# Varying a minibinder against a JAB domain-containing protein

The target, a JAB domain-containing protein from Methanomicrobiales: MTVPQIFCRHPDTIHFEKEIRHLSDQEVVGIFTSQGELLHSYSSDYNGVLHVKIPDADRLSSQHQILTHNHPSGTSFSLPDLETAAKLDVAEIRVVGETGVYSMMPPPDGWPEPGIISDQFREVDSDPEFDSRMLDIKFSAEFLDQAKDIHKDIVRIRSDLHCRLVADTVGLVYEGACWKAE

The starting design, a helical minibinder of 93 residues: SASPEEIEEIFDAIELIIELLASKDSEELKKQLRLLNKLAKEGSKAGDFPHDFFYEAAEYISNKMYDLLTPEERAILDAAIEALREAYERFRQ

The two are predicted to dock like this:
């Protein structure tokens, strides 16, 4: 049995992710070195999605590090997540939920400018072909047979496909995998 | 929640779409529609009928099947979709 590459990070980082993936009413952010050292941690105690604001004083220490956080909804990255990753110039941004993990990394030349990411994110969101693909998925026999909460499941799938299309266009490396059943 | 009459209108429109599709060469759409009808019947028994979802599903399927239909069949489909839309509008108030 092989472990998916996305889970091949320092054990302390993976342990943090396994803890926060279960949070239902808050988002927690951790910034880690590749050696598993937690440099910074922030949390939101507010309702809804919080786009964690990294203090300017922490910006340089976050460069080239791993930013990981949870989404109670189980969705992939928001636009603010990707803008933050690009502005901080992280080596990797990760988001975890109950069912799985998503990862986004820049190409060797670094992150695109945040404006390029935001333009493409909005272009995909307004593209009729994207809407058509989502309808094909939503009403496919496979999805209808497997879905446990149709609305929640389609929102999660939409966010994953959205991130994948953006990443393919702007040259980011995007991966996702389900947690292994224990 | 929908009244029994409103639920019956939805089922009647779905059955009409199924009948229009029955003679057409589109097994994937037939499978999708049969599964949707099963979900609707299960939801109706539980008293939790997701009206918005089924209106959207019926419109999706009808758009995919439209090219398979004669002009007379298209008129029937258009009337069924309009009936679903009007039922949905009444549910929303």
């Amino acid at each position: 049995m092989t472990v998916p590459q996305i889970f091949c990070r320092h054990p302390d980082t993976i342990h943090f992710e396994k803890e926060i993936r279960h949070l239902s009413d808050q988002e927690v952010v951790g910034i880690f070195t590749s050696q598993g050292e937690l440099l910074h941690s922030y949390s939101s105690d507010y309702n809804g999605v919080l786009h964690v604001k990294i203090p300017d004083a922490d910006r340089l220490s976050s460069q080239h590090q791993i930013l990981t956080h949870n989404h109670p909804s189980g969705t992939s990255f928001s636009l603010p997540d990707l803008e933050t990753a690009a502005k901080l110039d992280v080596a990797e941004i990760r988001v975890v939920g109950e069912t799985g993990v998503y990862s986004m990394m820049p190409p060797p030349d670094g992150w695109p400018e945040p404006g390029i990411i935001s333009d493409q994110f909005r272009e995909v969101d307004s593209d009729p072909e994207f809407d058509s693909r989502m309808l094909d998925i939503k009403f496919s026999a496979e999805f209808l047979d497997q879905a446990k909460d149709i609305h929640k499941d389609i929102v999660r799938i939409r966010s994953d496909l959205h991130c994948r299309l953006v990443a393919d266009t702007v040259g980011l490396v995007y991966e996702g995998a389900c947690w292994k059943a224990e | 929640s929908a009244s029994p009459e409103e639920i019956e209108e939805i089922f009647d429109a779905i059955e009409l779409i199924i009948e229009l599709l029955a003679s057409k060469d589109s097994e994937e759409l037939k499978k999708q529609l049969r599964l949707l009808n099963k979900l609707a019947k299960e939801g109706s028994k539980a008293g939790d009928f997701p009206h918005d979802f089924f209106y959207e599903a019926a419109e999706y399927i009808s758009n995919k099947m439209y090219d398979l239909l004669t002009p007379e069949e298209r008129a029937i489909l258009d009337a069924a979709i309009e009936a679903l839309r009007e039922a949905y509008e009444r549910f929303r108030q």

The site lay between target residues L135 and I154. It offered a hydrophobic surface built around L135, F139, L144 and I150, with the charged D136, K138 and D145 alongside, and the binder met it with helices 2 and 3. All residues numbered above 93 belong to the target, and every replacement was made in the binder.

Structures and binding outcomes alike were computed, not measured. Each round started from the working design, the best variant up to that point.

## Round 1

E56->W and Y60->R changed helix 3. E56 had formed a salt bridge with target K138 and rested against F139, while Y60 had touched L135, D136 and F139 and hydrogen-bonded to D136.

The variant was expected to bind far less avidly than the working design, and it could not be placed reliably on the target. Losing both a charge pair and a well-seated tyrosine was a plausible cause.

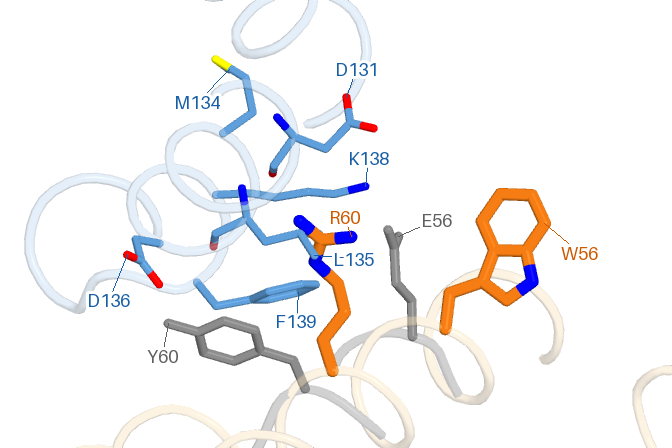
E56->W and Y60->R overlaid on the earlier pose near target L135, D136, K138 and F139, with old side chains gray, new ones orange and target residues blue. In every panel, a dashed line is a polar contact in that particular model; some don't hold up in repeat predictions, and the text doesn't count them.

## Round 2

L35->N and L36->I altered helix 2. Both leucines had touched target L144, and L35 had also reached A141 and D145.

For this pair, predicted binding was lower, and the binding geometry was uncertain. A polar asparagine may have suited L144 poorly, or the beta-branched isoleucine may have fitted less well than leucine.

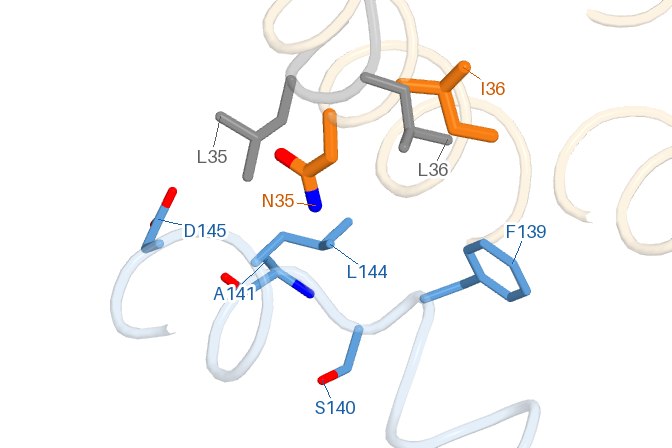
L35->N and L36->I beside target A141, L144 and D145.

## Round 3

E15->D shortened an acidic side chain in helix 1, and E42->K reversed a charge in helix 2. Neither glutamate had consistently touched the target.

Against the working design, the pair was predicted to make a much poorer binder. No dependable arrangement emerged, and the original contacts did not explain the drop.

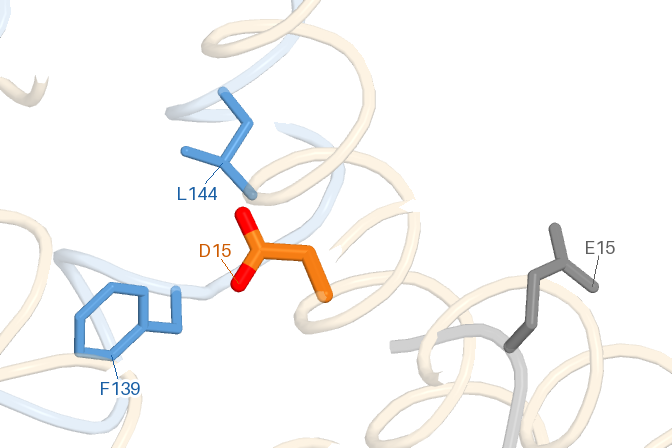
E15->D overlaid on the earlier pose, with target F139 and L144.

## Round 4

L35->A trimmed the leucine lying against target A141, L144 and D145, while K64->R replaced the lysine paired with target D136.

In predicted binding, the variant roughly matched the working design, which stayed in place. A35 still touched L144, and R64 kept the salt bridge to D136. Preserving a nonpolar contact and a positive charge may have been enough, though opposing effects could also have cancelled.

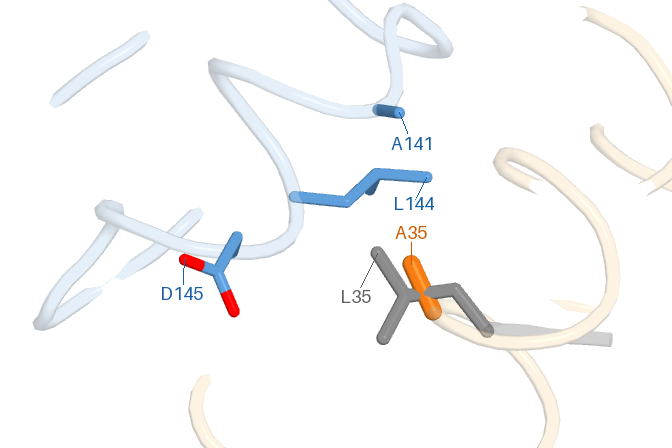
L35->A beside target A141, L144 and D145.

## Round 5

This round combined L33->A, A57->G and R74->Q. Of the old residues, only A57 had made a steady contact with the target, at F139.

The binder was expected to hold the target far less avidly, and its position was unresolved. Removing side-chain bulk from helices 2 and 3 together might have loosened the fold, but no single replacement could be blamed.

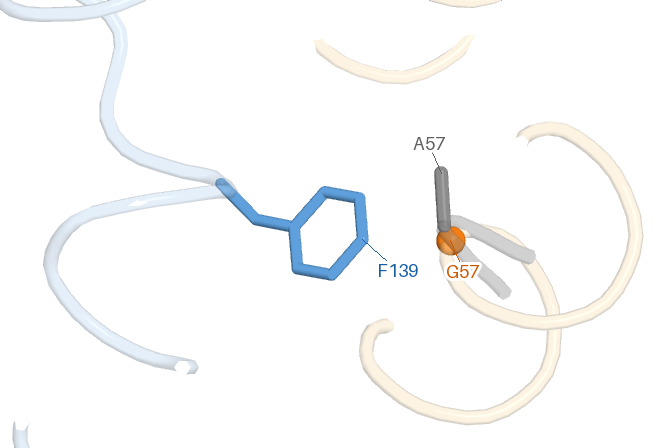
A57->G next to target F139.

## Round 6

I76->R and R92->K both fell in helix 4, where neither original residue had a lasting contact with the target.

For these replacements, predicted binding was higher, and both entered the working design. R76 and K92 also stayed off the interface, although binder E56 gained a contact with target L135. Any benefit was probably indirect, perhaps a small adjustment in how the helices sat.

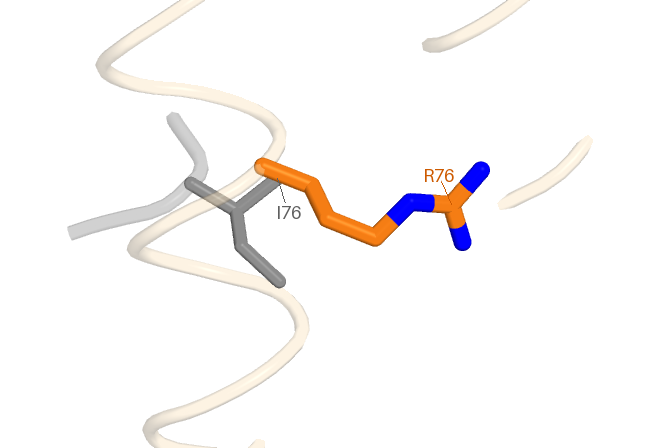
I76->R, with no target residue near enough to draw.

## Round 7

E28->Q and L39->V modified helix 2. E28 had only grazed target A141, whereas L39 had leaned on L144.

The pair was predicted to leave a poorer binder than the working design. Q28 made no consistent contact, V39 touched target I150 instead of L144, and binder F53 lost L144 as well. Thinner coverage of that hydrophobic residue may have contributed.

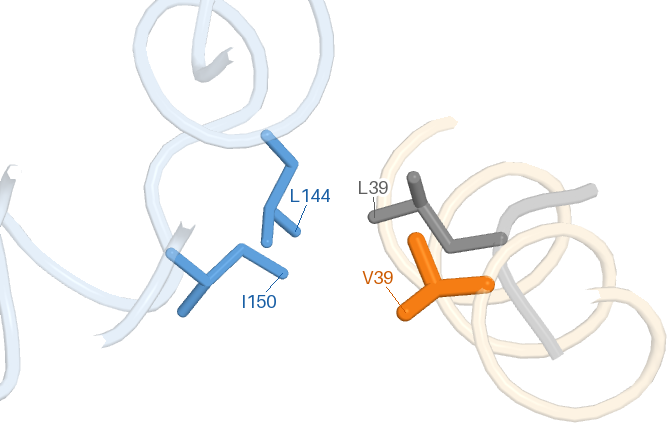
L39->V with target L144 and I150.

## Round 8

F53->E, Y60->F and K64->Y ran along helix 3. F53 had nestled against target F139, L144 and I150. Y60 had touched L135 and F139 and hydrogen-bonded to D136, which K64 only brushed in this working design.

The set fell far short in predicted binding and gave no trustworthy pose. Glutamate would have brought a charge into a hydrophobic patch, and phenylalanine lacked the hydroxyl that bonded to D136. Either could have been costly.

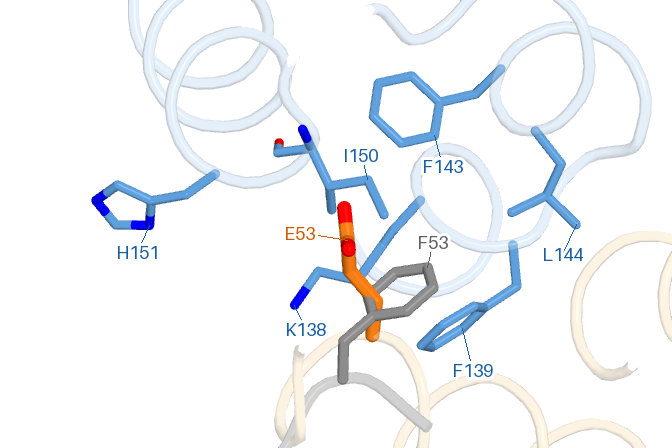
F53->E overlaid on the earlier pose among target F139, F143, L144 and I150.

## Round 9

L35->Y and L39->F put aromatic rings on helix 2. Both leucines had contacted target L144, with L35 also touching A141 and D145.

This binder was expected to bind less avidly than the working design. Y35 kept the old contacts and added a hydrogen bond to D145, and F39 reached both L144 and I150. However, binder F53 lost L144, suggesting that the new rings gained their contacts at a neighbour's expense.

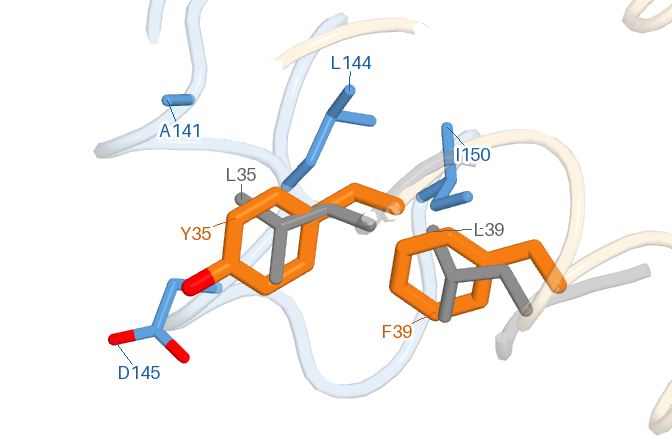
L35->Y and L39->F with target A141, L144, D145 and I150.

## Round 10

Q32->F replaced a glutamine hydrogen-bonded to the backbone of target F139. With it, L35->M replaced the leucine against A141, L144 and D145.

Computed binding was lower, and the binder shifted on the target. F32 found no steady partner, while M35 touched F139 and L144. Binder E42 gained target I150, but K31 lost A141, and L36 and L39 both lost L144. Phenylalanine's side chain could not supply the hydrogen bond, which may have helped hold helix 2 in register.

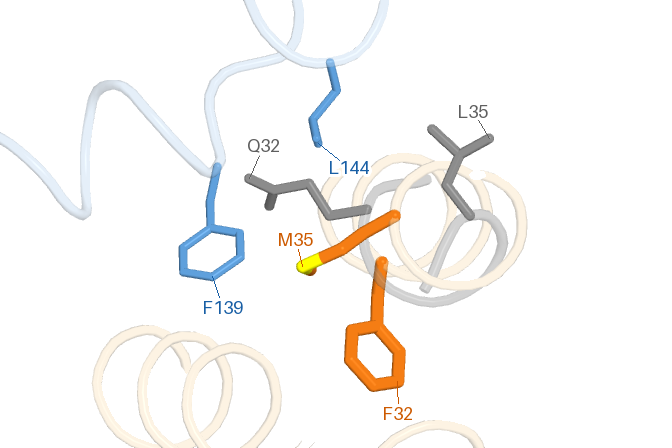
Q32->F and L35->M near target F139 and L144, with the old binder overlaid on the new pose.

## Round 11

L39->V, E56->Q and K64->M came together. L39 had touched target L144, E56 had lain against L135 and F139 while pairing with K138, and K64 had skimmed D136.

Against the working design, these were predicted to yield a much poorer binder, with no reliable placement. Glutamine kept roughly the shape of glutamate without its charge, so losing the K138 salt bridge was one likely factor.

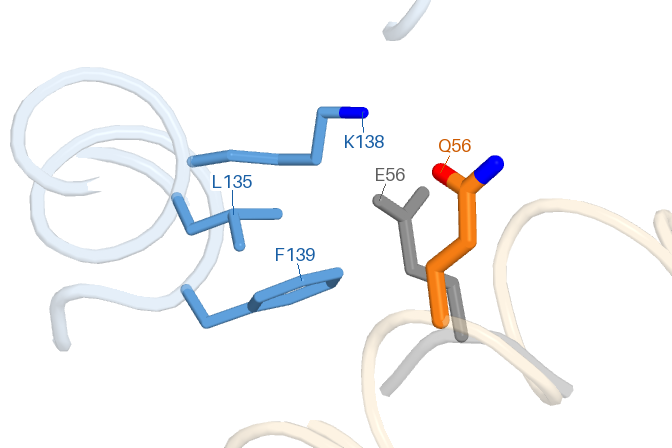
E56->Q overlaid on the earlier pose beside target L135, K138 and F139.

## Round 12

Q32->D changed the residue bonded to the backbone of target F139, and E56->A shortened the one contacting L135, K138 and F139.

The pair badly underperformed the working design in the predictions, leaving the new contacts uncertain. Aspartate would be unable to donate a hydrogen bond as glutamine can, and alanine could not pair with K138, so both helices may have lost a polar anchor.

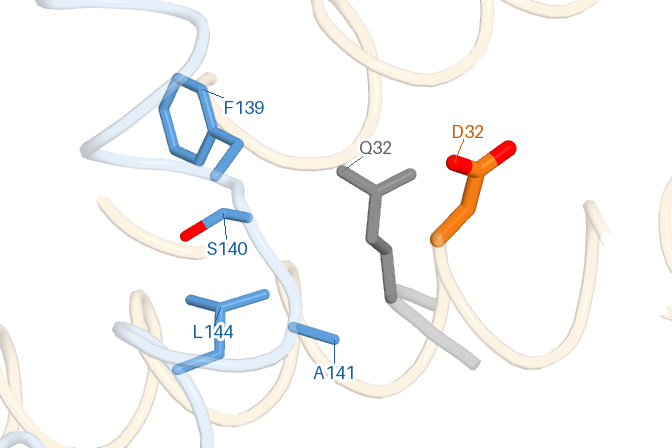
Q32->D overlaid on the earlier pose near target F139, S140, A141 and L144.

## Round 13

Q32->T was paired with R74->Q. Q32 had supplied the hydrogen bond to the target's F139 backbone, while R74, in helix 4, had no regular target contact.

The variant was expected to bind more avidly and became the working design. T32 kept the hydrogen bond and also pressed against F139, although binder K31 lost target A141 and L39 lost L144. Q74 remained off the interface. Threonine's mix of hydroxyl and methyl groups may have suited this spot, but its effect could not be separated from that of Q74.

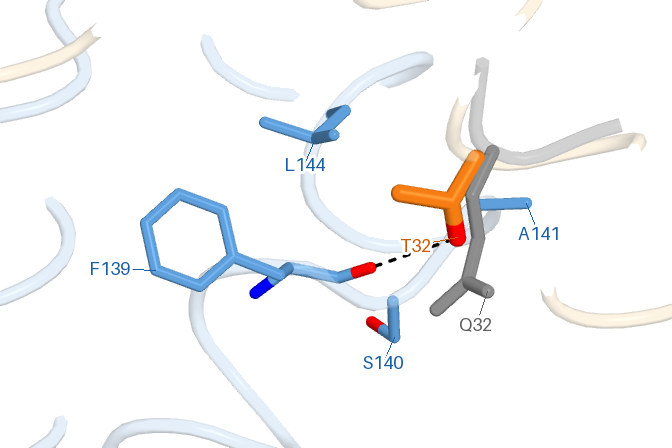
Q32->T near target F139, S140, A141 and L144.

## Round 14

T32->Q restored the glutamine, alongside G43->K in helix 2 and A57->G in helix 3. T32 had touched and hydrogen-bonded to target F139, A57 had rested on the same residue, and G43 had no steady partner.

For this trio, predicted binding was higher, and all three were carried forward. K43 hydrogen-bonded to the backbone of target K148 and lay against I150. Q32 kept its backbone bond, and G57 only grazed F139. Elsewhere, binder K31 regained A141, L39 reached I150 and F53 added F143.

Lysine's long nonpolar stem and amine tip plausibly extended the interface, though it was never tested alone. With A57->G and R74->Q now both accommodated, L33->A became the likelier suspect in round 5, allowing for the different background.

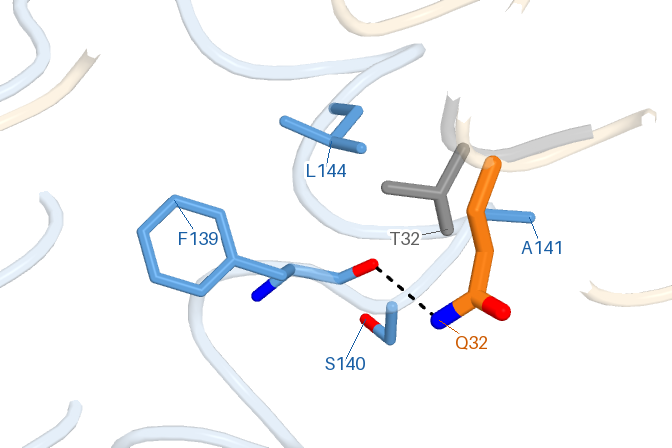
T32->Q near target F139, S140, A141 and L144.

## Round 15

P50->A replaced a loop proline in light contact with target I150. E56->Q neutralized the glutamate that paired with K138 and touched L135 and F139.

The replacements were predicted to make a far poorer binder than the working design, and no convincing pose emerged. The missing salt bridge was again a reasonable explanation, although a more flexible loop could also have mattered.

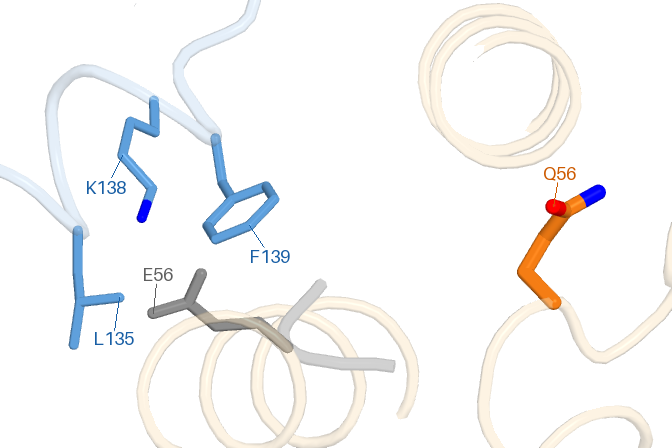
E56->Q laid onto the earlier pose, with target L135, K138 and F139.

## Round 16

K31->M, L36->G and F54->Y each changed a contact residue. K31 had touched target A141, L36 had covered F139 and L144, and F54 had met I150.

In modelled binding, this set trailed the working design by a wide margin, and its placement was unclear. Glycine at position 36 would have removed hydrophobic packing and might have weakened helix 2, though the other replacements could have shared the blame.

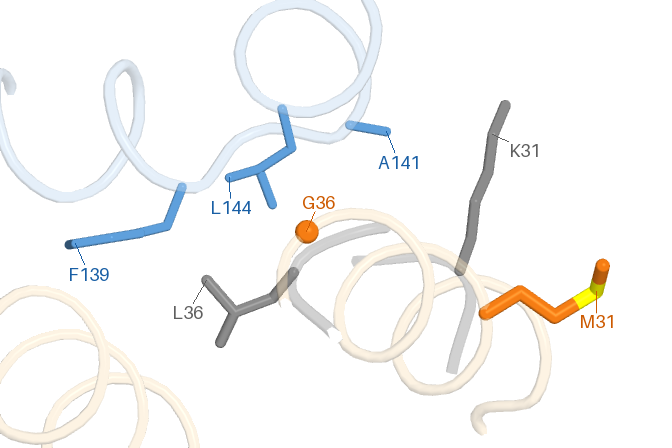
L36->G and K31->M overlaid on the earlier pose near target F139, A141 and L144.

## Round 17

K43->F, E56->R and G57->D spanned both contact helices. K43 had engaged target K148 and I150, E56 had contacted L135, K138 and F139, and G57 had just reached F139.

The binder was expected to bind far less avidly than the working design, and its contacts could not be assigned with confidence. Each replacement had a possible cost: F43 could not make lysine's hydrogen bond, R56 would face the like-charged K138, and D57 would put a charge beside the F139 ring.

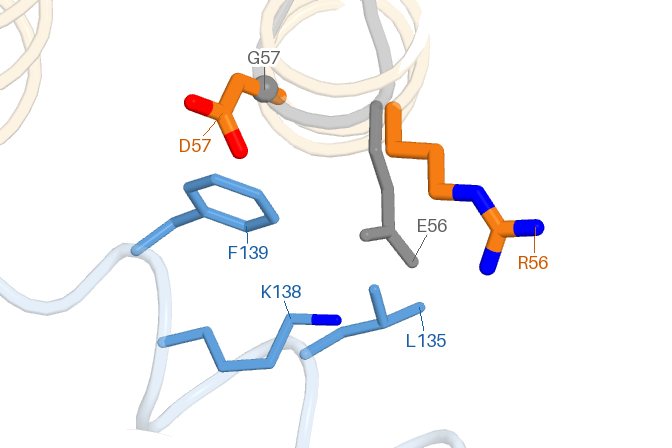
E56->R and G57->D overlaid on the earlier pose beside target L135, K138 and F139.

## The resulting design

The best design overall came from round 14: SASPEEIEEIFDAIELIIELLASKDSEELKKQLRLLNKLAKEKSKAGDFPHDFFYEGAEYISNKMYDLLTPEEQARLDAAIEALREAYERFKQ

It differed from the start by G43->K, A57->G, R74->Q, I76->R and R92->K. Its predicted binding was far better than the starting design's, and its interface was modelled with confidence.

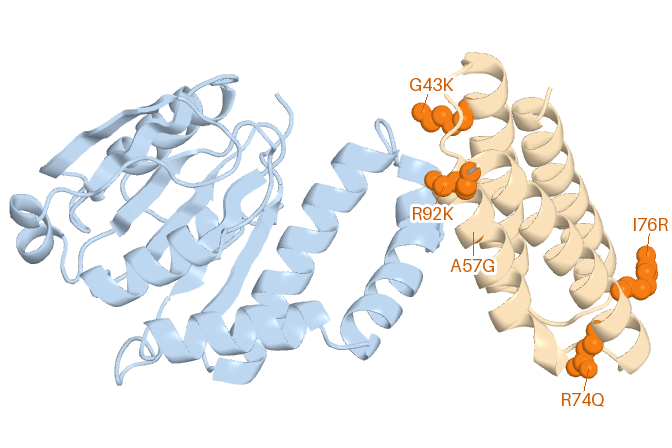
The whole final complex, with the target pale blue, the binder pale orange and side chains that differ from the start as orange spheres.

## What this target wants from a binder

The predictions favored a hydrophobic centre. Binder F53 reached target F139, F143, L144, I150 and I154, supported by L35 and L36 on L144 and by L39 and F54 on I150. Modest aliphatic side chains suited helix 2. Alanine at 35 was tolerated alongside K64->R, whereas aromatic rings at both 35 and 39 lowered predicted binding despite making new contacts.

Around that centre, the favored designs matched the target's polar groups. They had glutamine or threonine at 32 to bond to the F139 backbone, glutamate at 56 to pair with K138, and tyrosine at 60 and a positive residue at 64 facing D136. The best also had lysine at 43, reaching the K148 backbone and I150.

The predictions argued most consistently against replacing binder E56, since every variant without it fared far worse. They also discouraged a charge at 53 or 57, glycine at 36, and side chains at 32 that could not donate a hydrogen bond. Because replacements always came in groups, these preferences remain inferences, and positions away from the interface moved predicted binding in both directions.